Mutating an antibody Fv against a DUF3263 domain-containing protein

The target is a DUF3263 domain-containing protein from an unclassified Aeromicrobium.

Target sequence: MTAEDAVDETQDVEPTSRPRDVITESDHELIKIWSQAWRYPGMRNAKVMEVTGLSVTRAAQRLNELIDMPEALAAHPVEVNRLQRIRRKVPATVTGP

Starting Fv, numbered sequentially along each chain: VH: DVQLQESGPSLVKPSQTLSLTCSVTGDSISNKAWSWIRKFPGNRLEYMGYVDKYGDTGYNPSLKSRISITRDTSKNQYYLDLNSVTTEDTATYYCANFLLEYWGQGTLVTVSA VL: DIVLTQSPATLSVTPGNSVSLSCRASQSVESDLHWYQQKSHESPRLLIKYAGLRESGIPSRFRGRGRGTRFRLSINSVETEDFGMYFCQQSQEDLATFGGGTKLEIK

All structures and binding outcomes here are predictions, with no experimental measurement behind them.

Round 1 tries VH A33N in CDR-H1, which I'd call a heavy loser for predicted binding. VH Ala33 only grazes target Gly53, and with asparagine the Fv has no reliable placement. A polar amide may be hard to accommodate here without hydrogen-bond partners.

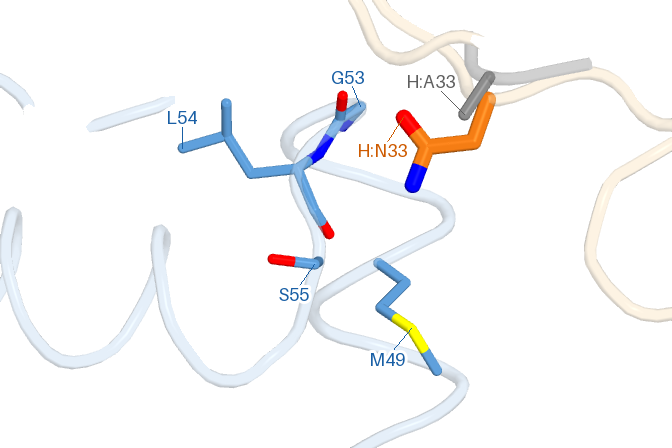
VH A33N near target Met49, Gly53, Leu54 and Ser55, with the old side chain gray, the new one orange and target residues blue. Dashes in these pictures mark polar contacts in a single prediction; the description keeps to bonds found in a majority of the models.

Round 2 is VH Y54N/L99T: a worse predicted binder. In CDR-H2, Tyr54 hydrogen-bonds to target Arg18 and rests against both it and Leu54, while Leu99 in CDR-H3 meets target Ala46 and Met49. The variant's pose is uncertain. Both mutations give up nonpolar surface, but their effects cannot be separated.

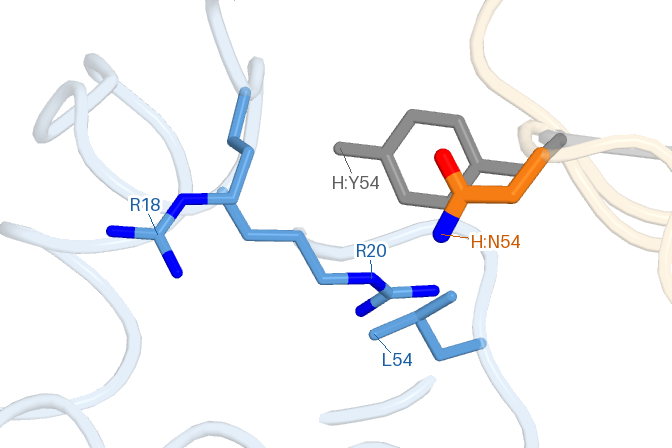
VH Y54N beside target Arg18, Arg20 and Leu54.

Under VL D94N in round 3, interaction with the target is expected to be strongly disfavoured. Asp94 in CDR-L3 hydrogen-bonds to target Ser55 and Thr57. Asparagine has nearly the same shape yet yields no dependable complex, suggesting that these hydroxyl-bearing residues prefer a charged acceptor.

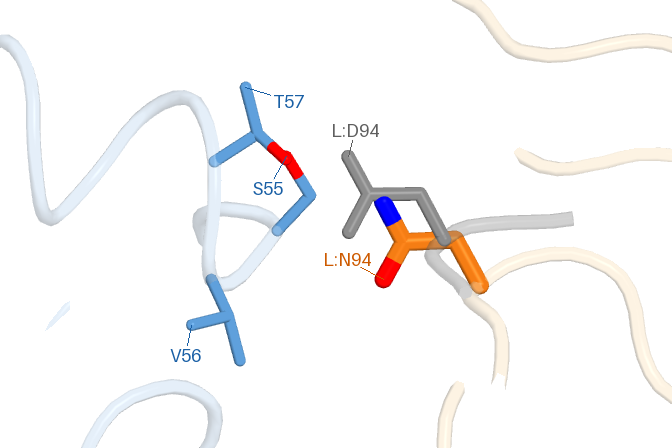
VL D94N beside target Ser55, Val56 and Thr57.

In round 4, I'd call VH A33I neutral for predicted binding. Isoleucine reaches target Met49, Gly53 and Leu54, but VH Lys53, Asp56 and Phe98 each lose some packing, which may cancel the gain. Since isoleucine fits, size alone is unlikely to explain the asparagine result at this position. The starting Fv remains the working design.

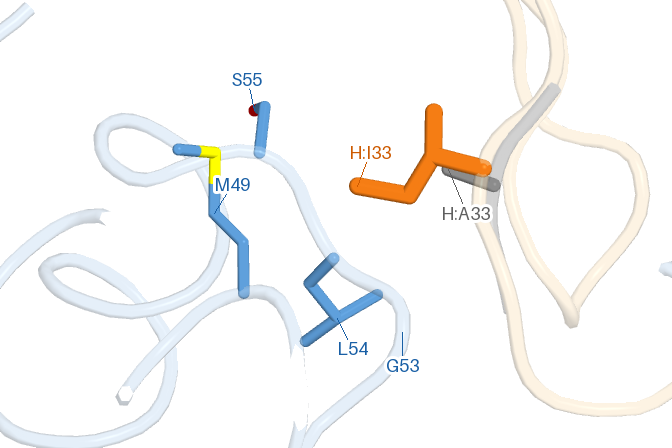
VH A33I among target Met49, Gly53, Leu54 and Ser55.

Round 5 is VL E30D: essentially no change in predicted binding. Neither acid makes lasting contact with the target from this CDR-L1 position. Elsewhere, VH Tyr54 stops packing against target Arg18 at no evident cost. The mutation is not kept.

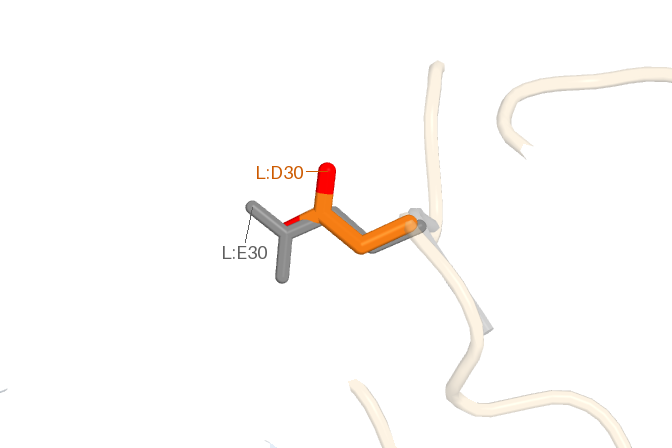
VL E30D, with no target residue near enough to draw.

With VH T57W/VL D94S in round 6, binding is predicted to be disfavoured. Thr57 in CDR-H2 bonds to target Arg58 through its backbone, so a larger side chain has no obvious way to improve that link. Serine at VL 94 removes the carboxylate facing target Ser55 and Thr57. No clear pose emerges, and either mutation could be responsible.

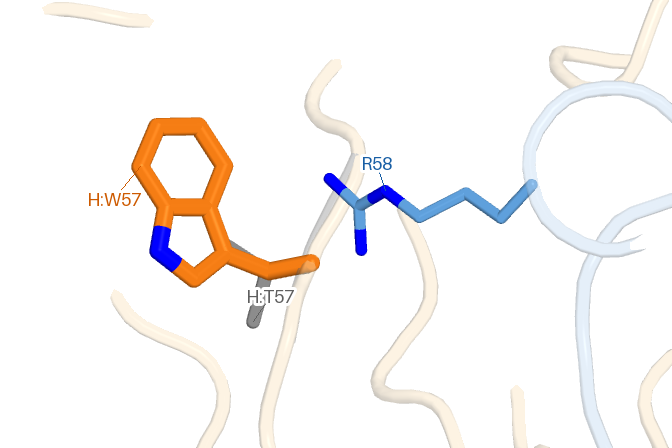
VH T57W near target Arg58, with the variant laid onto the working design's pose.

Round 7 brings VL D32Q/D94E, which I'd call a loser for modelled binding. Asp32 in CDR-L1 just brushes target Gly42. Glutamate at VL 94 keeps the charge but carries it farther out, perhaps overshooting target Ser55 and Thr57. With paired mutations and an unsettled pose, that remains a guess.

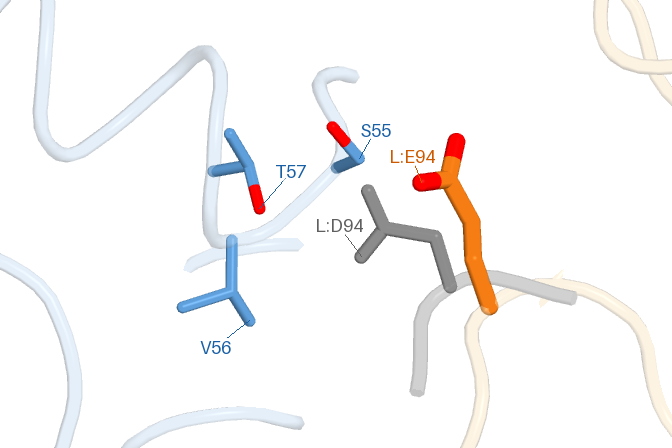
VL D94E near target Ser55, Val56 and Thr57.

Round 8 is VH N31S/Y54F: a far worse binder by prediction. Asn31 in CDR-H1 lightly touches target Thr52 and Gly53, and phenylalanine at VH 54 lacks the hydroxyl available for bonding to target Arg18. These modest changes leave no trustworthy pose, and this round cannot tell which matters more.

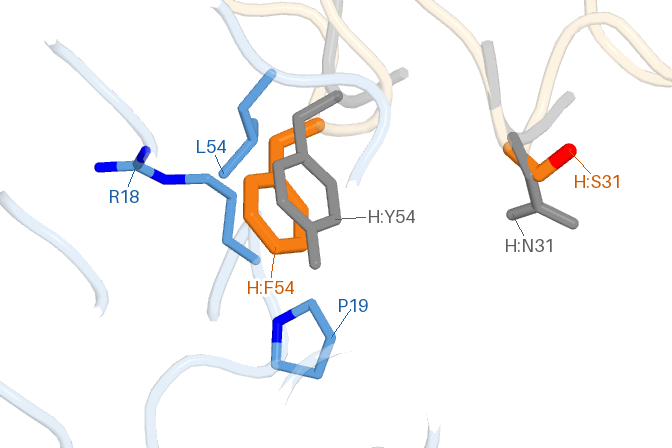
VH N31S/Y54F with target Arg18, Pro19 and Leu54.

Under VH Y50R/VL L53V in round 9, the computed interaction is strongly disfavoured. Tyr50 in CDR-H2 lies against target Ser55, and Leu53 in CDR-L2 against target Met43. Arginine may bring positive charge too near target Arg58, and valine may fall short of the methionine, but the complex is too uncertain to confirm either idea.

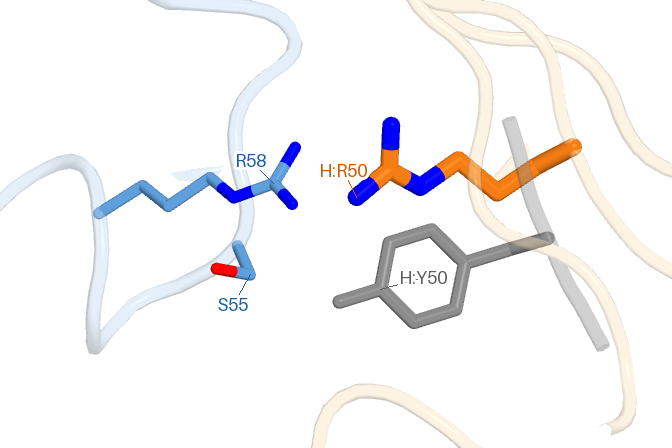
VH Y50R near target Ser55 and Arg58.

In round 10, I'd call VH F98Y a loser for predicted binding. Phe98 in CDR-H3 presses against target Met49 and Ser55. Tyrosine adds only a hydroxyl, yet the Fv no longer finds a convincing position. The site probably lacks either room or a partner for that group.

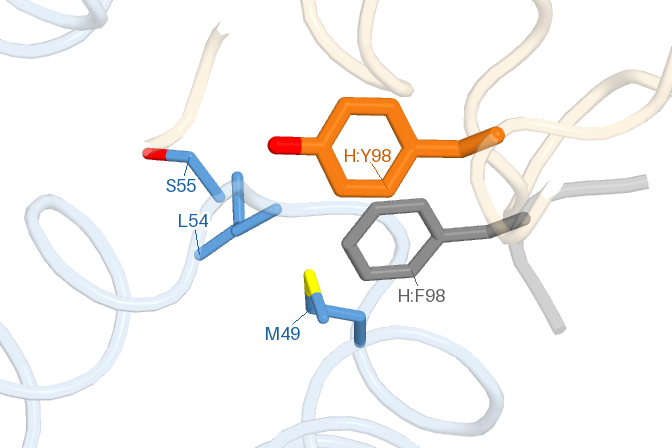
VH F98Y beside target Met49, Leu54 and Ser55.

Round 11 is VL D32L: a much worse predicted binder. Leucine replaces an acid with a hydrocarbon of similar size, and the pose becomes unreliable. The faint contact between VL Asp32 and target Gly42 does not explain so large a loss.

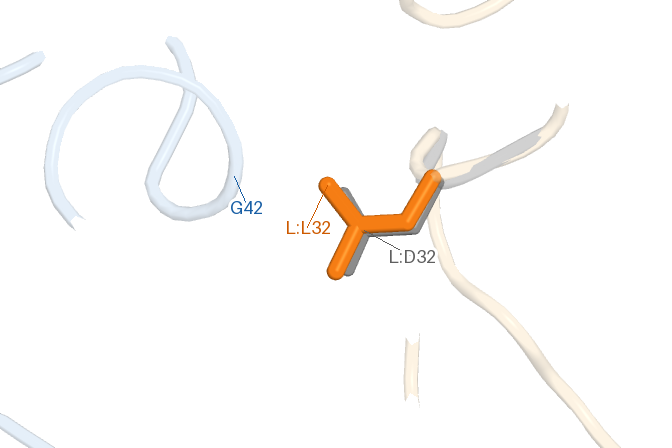
VL D32L near target Gly42, with the variant laid onto the working design's pose.

With VH D52E in round 12, interaction with the target is expected to be favoured. Asp52 in CDR-H2 touches target Leu54 and forms a salt bridge with Arg58. Glutamate keeps both, lies along that arginine, and hydrogen-bonds to the backbone and side chain of target Ser55. VL Asp94 also gains a bond to the backbone of target Val56. The extra reach appears to outweigh the contacts VH Lys53 loses with target Ser26 and Thr52. D52E enters the working design.

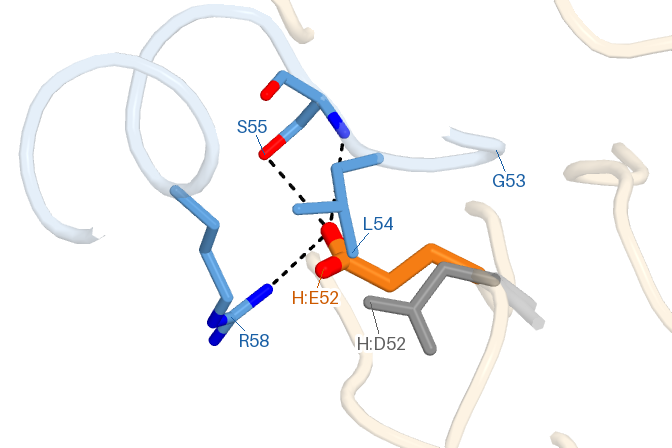
VH D52E among target Gly53, Leu54, Ser55 and Arg58.

Round 13 tries VH A33G, which I'd call a winner for predicted binding. Glycine, like alanine, only skims target Gly53. The differences lie elsewhere: VH Phe98 gains packing with target Leu54, while VL Asp94 loses it with target Ser55. Removing the methyl may let neighbouring residues settle closer, something neither asparagine nor isoleucine would offer, though both were tried before D52E. The working design now carries VH A33G/D52E.

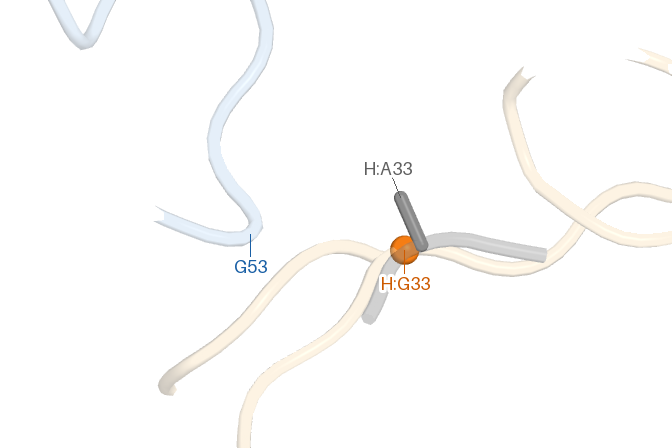
VH A33G beside target Gly53.

Round 14 is VL Y50M/L53F: a better predicted binder. In CDR-L2, Met50 keeps the tyrosine's packing with target Gly42 and Met43 but gives up its hydrogen bond to the Gly42 backbone. VL Leu53 by now scarcely reaches target Met43, whereas phenylalanine covers both it and target Tyr40. Target Glu50 also loses its contact with VH Leu99 and its proximity to the like-charged VH Glu101. Broader nonpolar contact and less repulsion may both help. Neither mutation can be credited alone, and both join the working design.

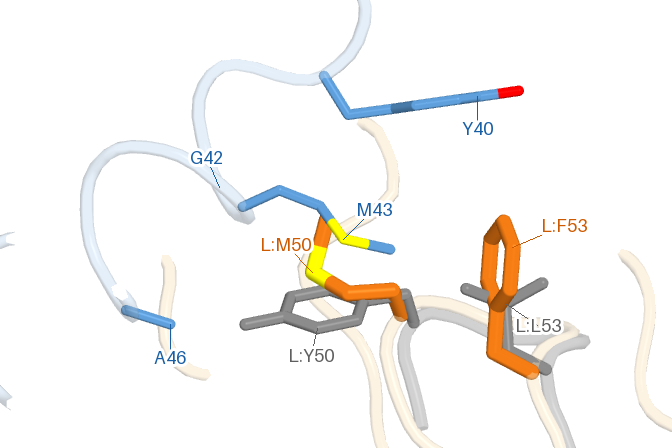
VL Y50M/L53F against target Tyr40, Gly42, Met43 and Ala46.

Under VH D56S/VL D94Y in round 15, binding is predicted to be strongly disfavoured. Asp56 in CDR-H2 forms a salt bridge with target Arg18 and leans on Arg58, while serine merely grazes the latter. VL Tyr94 loses the aspartate's bonds to target Val56 and Thr57 and finds no steady replacement. The VH Thr57 backbone also releases target Arg58. Round 3 makes VL 94 the likelier cause, though it is not isolated here.

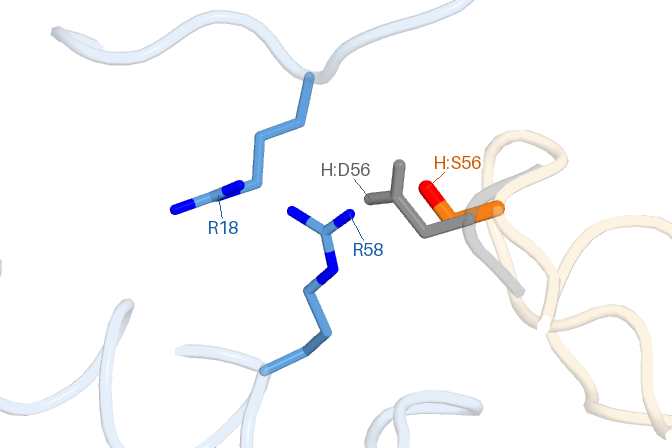
VH D56S near target Arg18 and Arg58.

In round 16, I'd call VH D56Y neutral for modelled binding. Tyrosine still rests on target Arg58 but cannot form the salt bridge to Arg18. The bonds from VH Thr57 to target Arg58 and from VL Asp94 to target Val56 also disappear, as does VH Phe98's packing with target Gly53. These contacts seem dispensable or compensated here. The working design keeps VH Asp56.

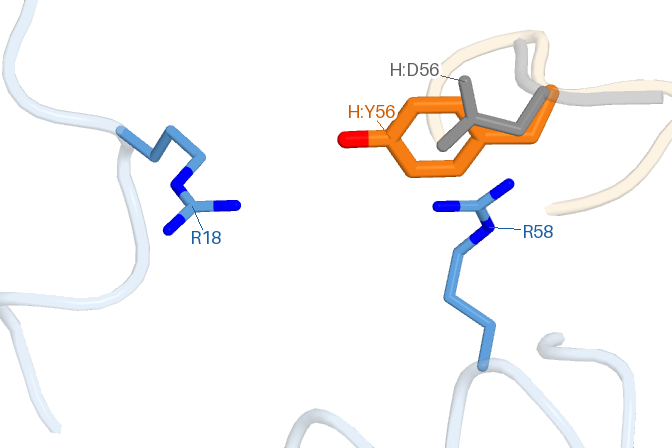
VH D56Y near target Arg18 and Arg58.

Round 17 is VH E52N/L99H: a far worse predicted binder. The Fv adopts a different pose. VH Asn52 bonds to the backbone of target Val51, replacing the glutamate's whole network with target Leu54, Ser55 and Arg58. VH His99 keeps target Ala46 and bonds to Glu50, but leaves Met49. The new hydrogen bonds apparently cannot repay the lost salt bridge and packing, though each mutation's share is unknown.

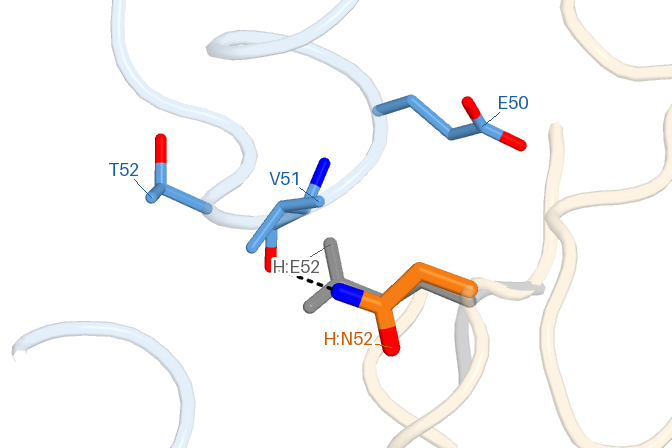
VH E52N near target Glu50, Val51 and Thr52, with the old binder laid onto the new pose.

With VH Y54F/D56G in round 18, the interaction is expected to be largely unaffected. VH Phe54 retains target Leu54 but loses Arg18 and Pro19, while VH Gly56 gives up the salt bridge and hardly reaches target Arg58. Contact with target Arg18 therefore looks optional in this design. That casts suspicion on VH N31S in round 8, although the background has since changed. The pair is not kept.

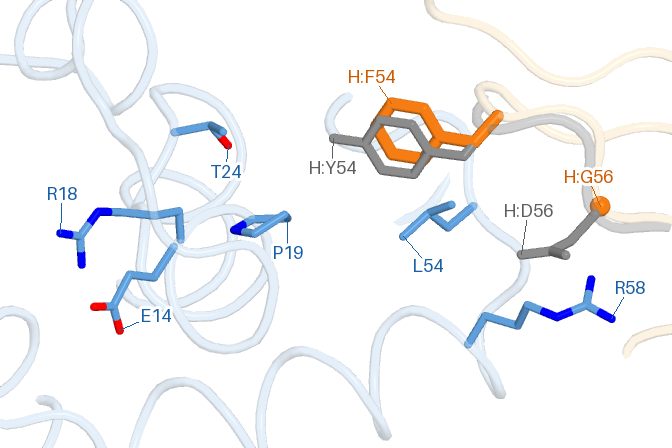
VH Y54F/D56G with target Glu14, Arg18, Pro19, Thr24, Leu54 and Arg58.

The best design overall carries VH A33G/D52E and VL Y50M/L53F. It is predicted to bind far better than the starting Fv, and its interface is modelled with confidence.

Final Fv: VH: DVQLQESGPSLVKPSQTLSLTCSVTGDSISNKGWSWIRKFPGNRLEYMGYVEKYGDTGYNPSLKSRISITRDTSKNQYYLDLNSVTTEDTATYYCANFLLEYWGQGTLVTVSA VL: DIVLTQSPATLSVTPGNSVSLSCRASQSVESDLHWYQQKSHESPRLLIKMAGFRESGIPSRFRGRGRGTRFRLSINSVETEDFGMYFCQQSQEDLATFGGGTKLEIK

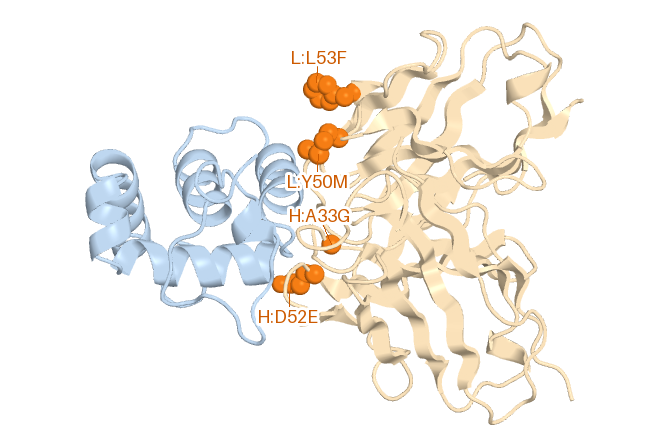
The whole final complex, with the target pale blue, the binder pale orange and side chains that differ from the start as orange spheres.

The predictions favour a binder that holds the target's Leu54 to Arg58 stretch with well-placed acids: glutamate at VH 52, reaching Ser55 and Arg58, and aspartate at VL 94, bonding to Val56 and Thr57. Beside them, they favour nonpolar cover, with VH Phe98 and Leu99 over target Met49, and VL Met50 and Phe53 together over target Tyr40, Gly42 and Met43. Glycine is preferred at VH 33, while VH 56 and VL 30 appear more forgiving.

They argue against neutralising VL Asp94, adding a hydroxyl to VH Phe98, placing asparagine at VH 33, or putting leucine at VL 32, slight as that position's contact looks. Replacing VH Asn31, Tyr50 or Leu99, or removing the charge at VH 52, also deserves caution, though that evidence comes only from paired mutations.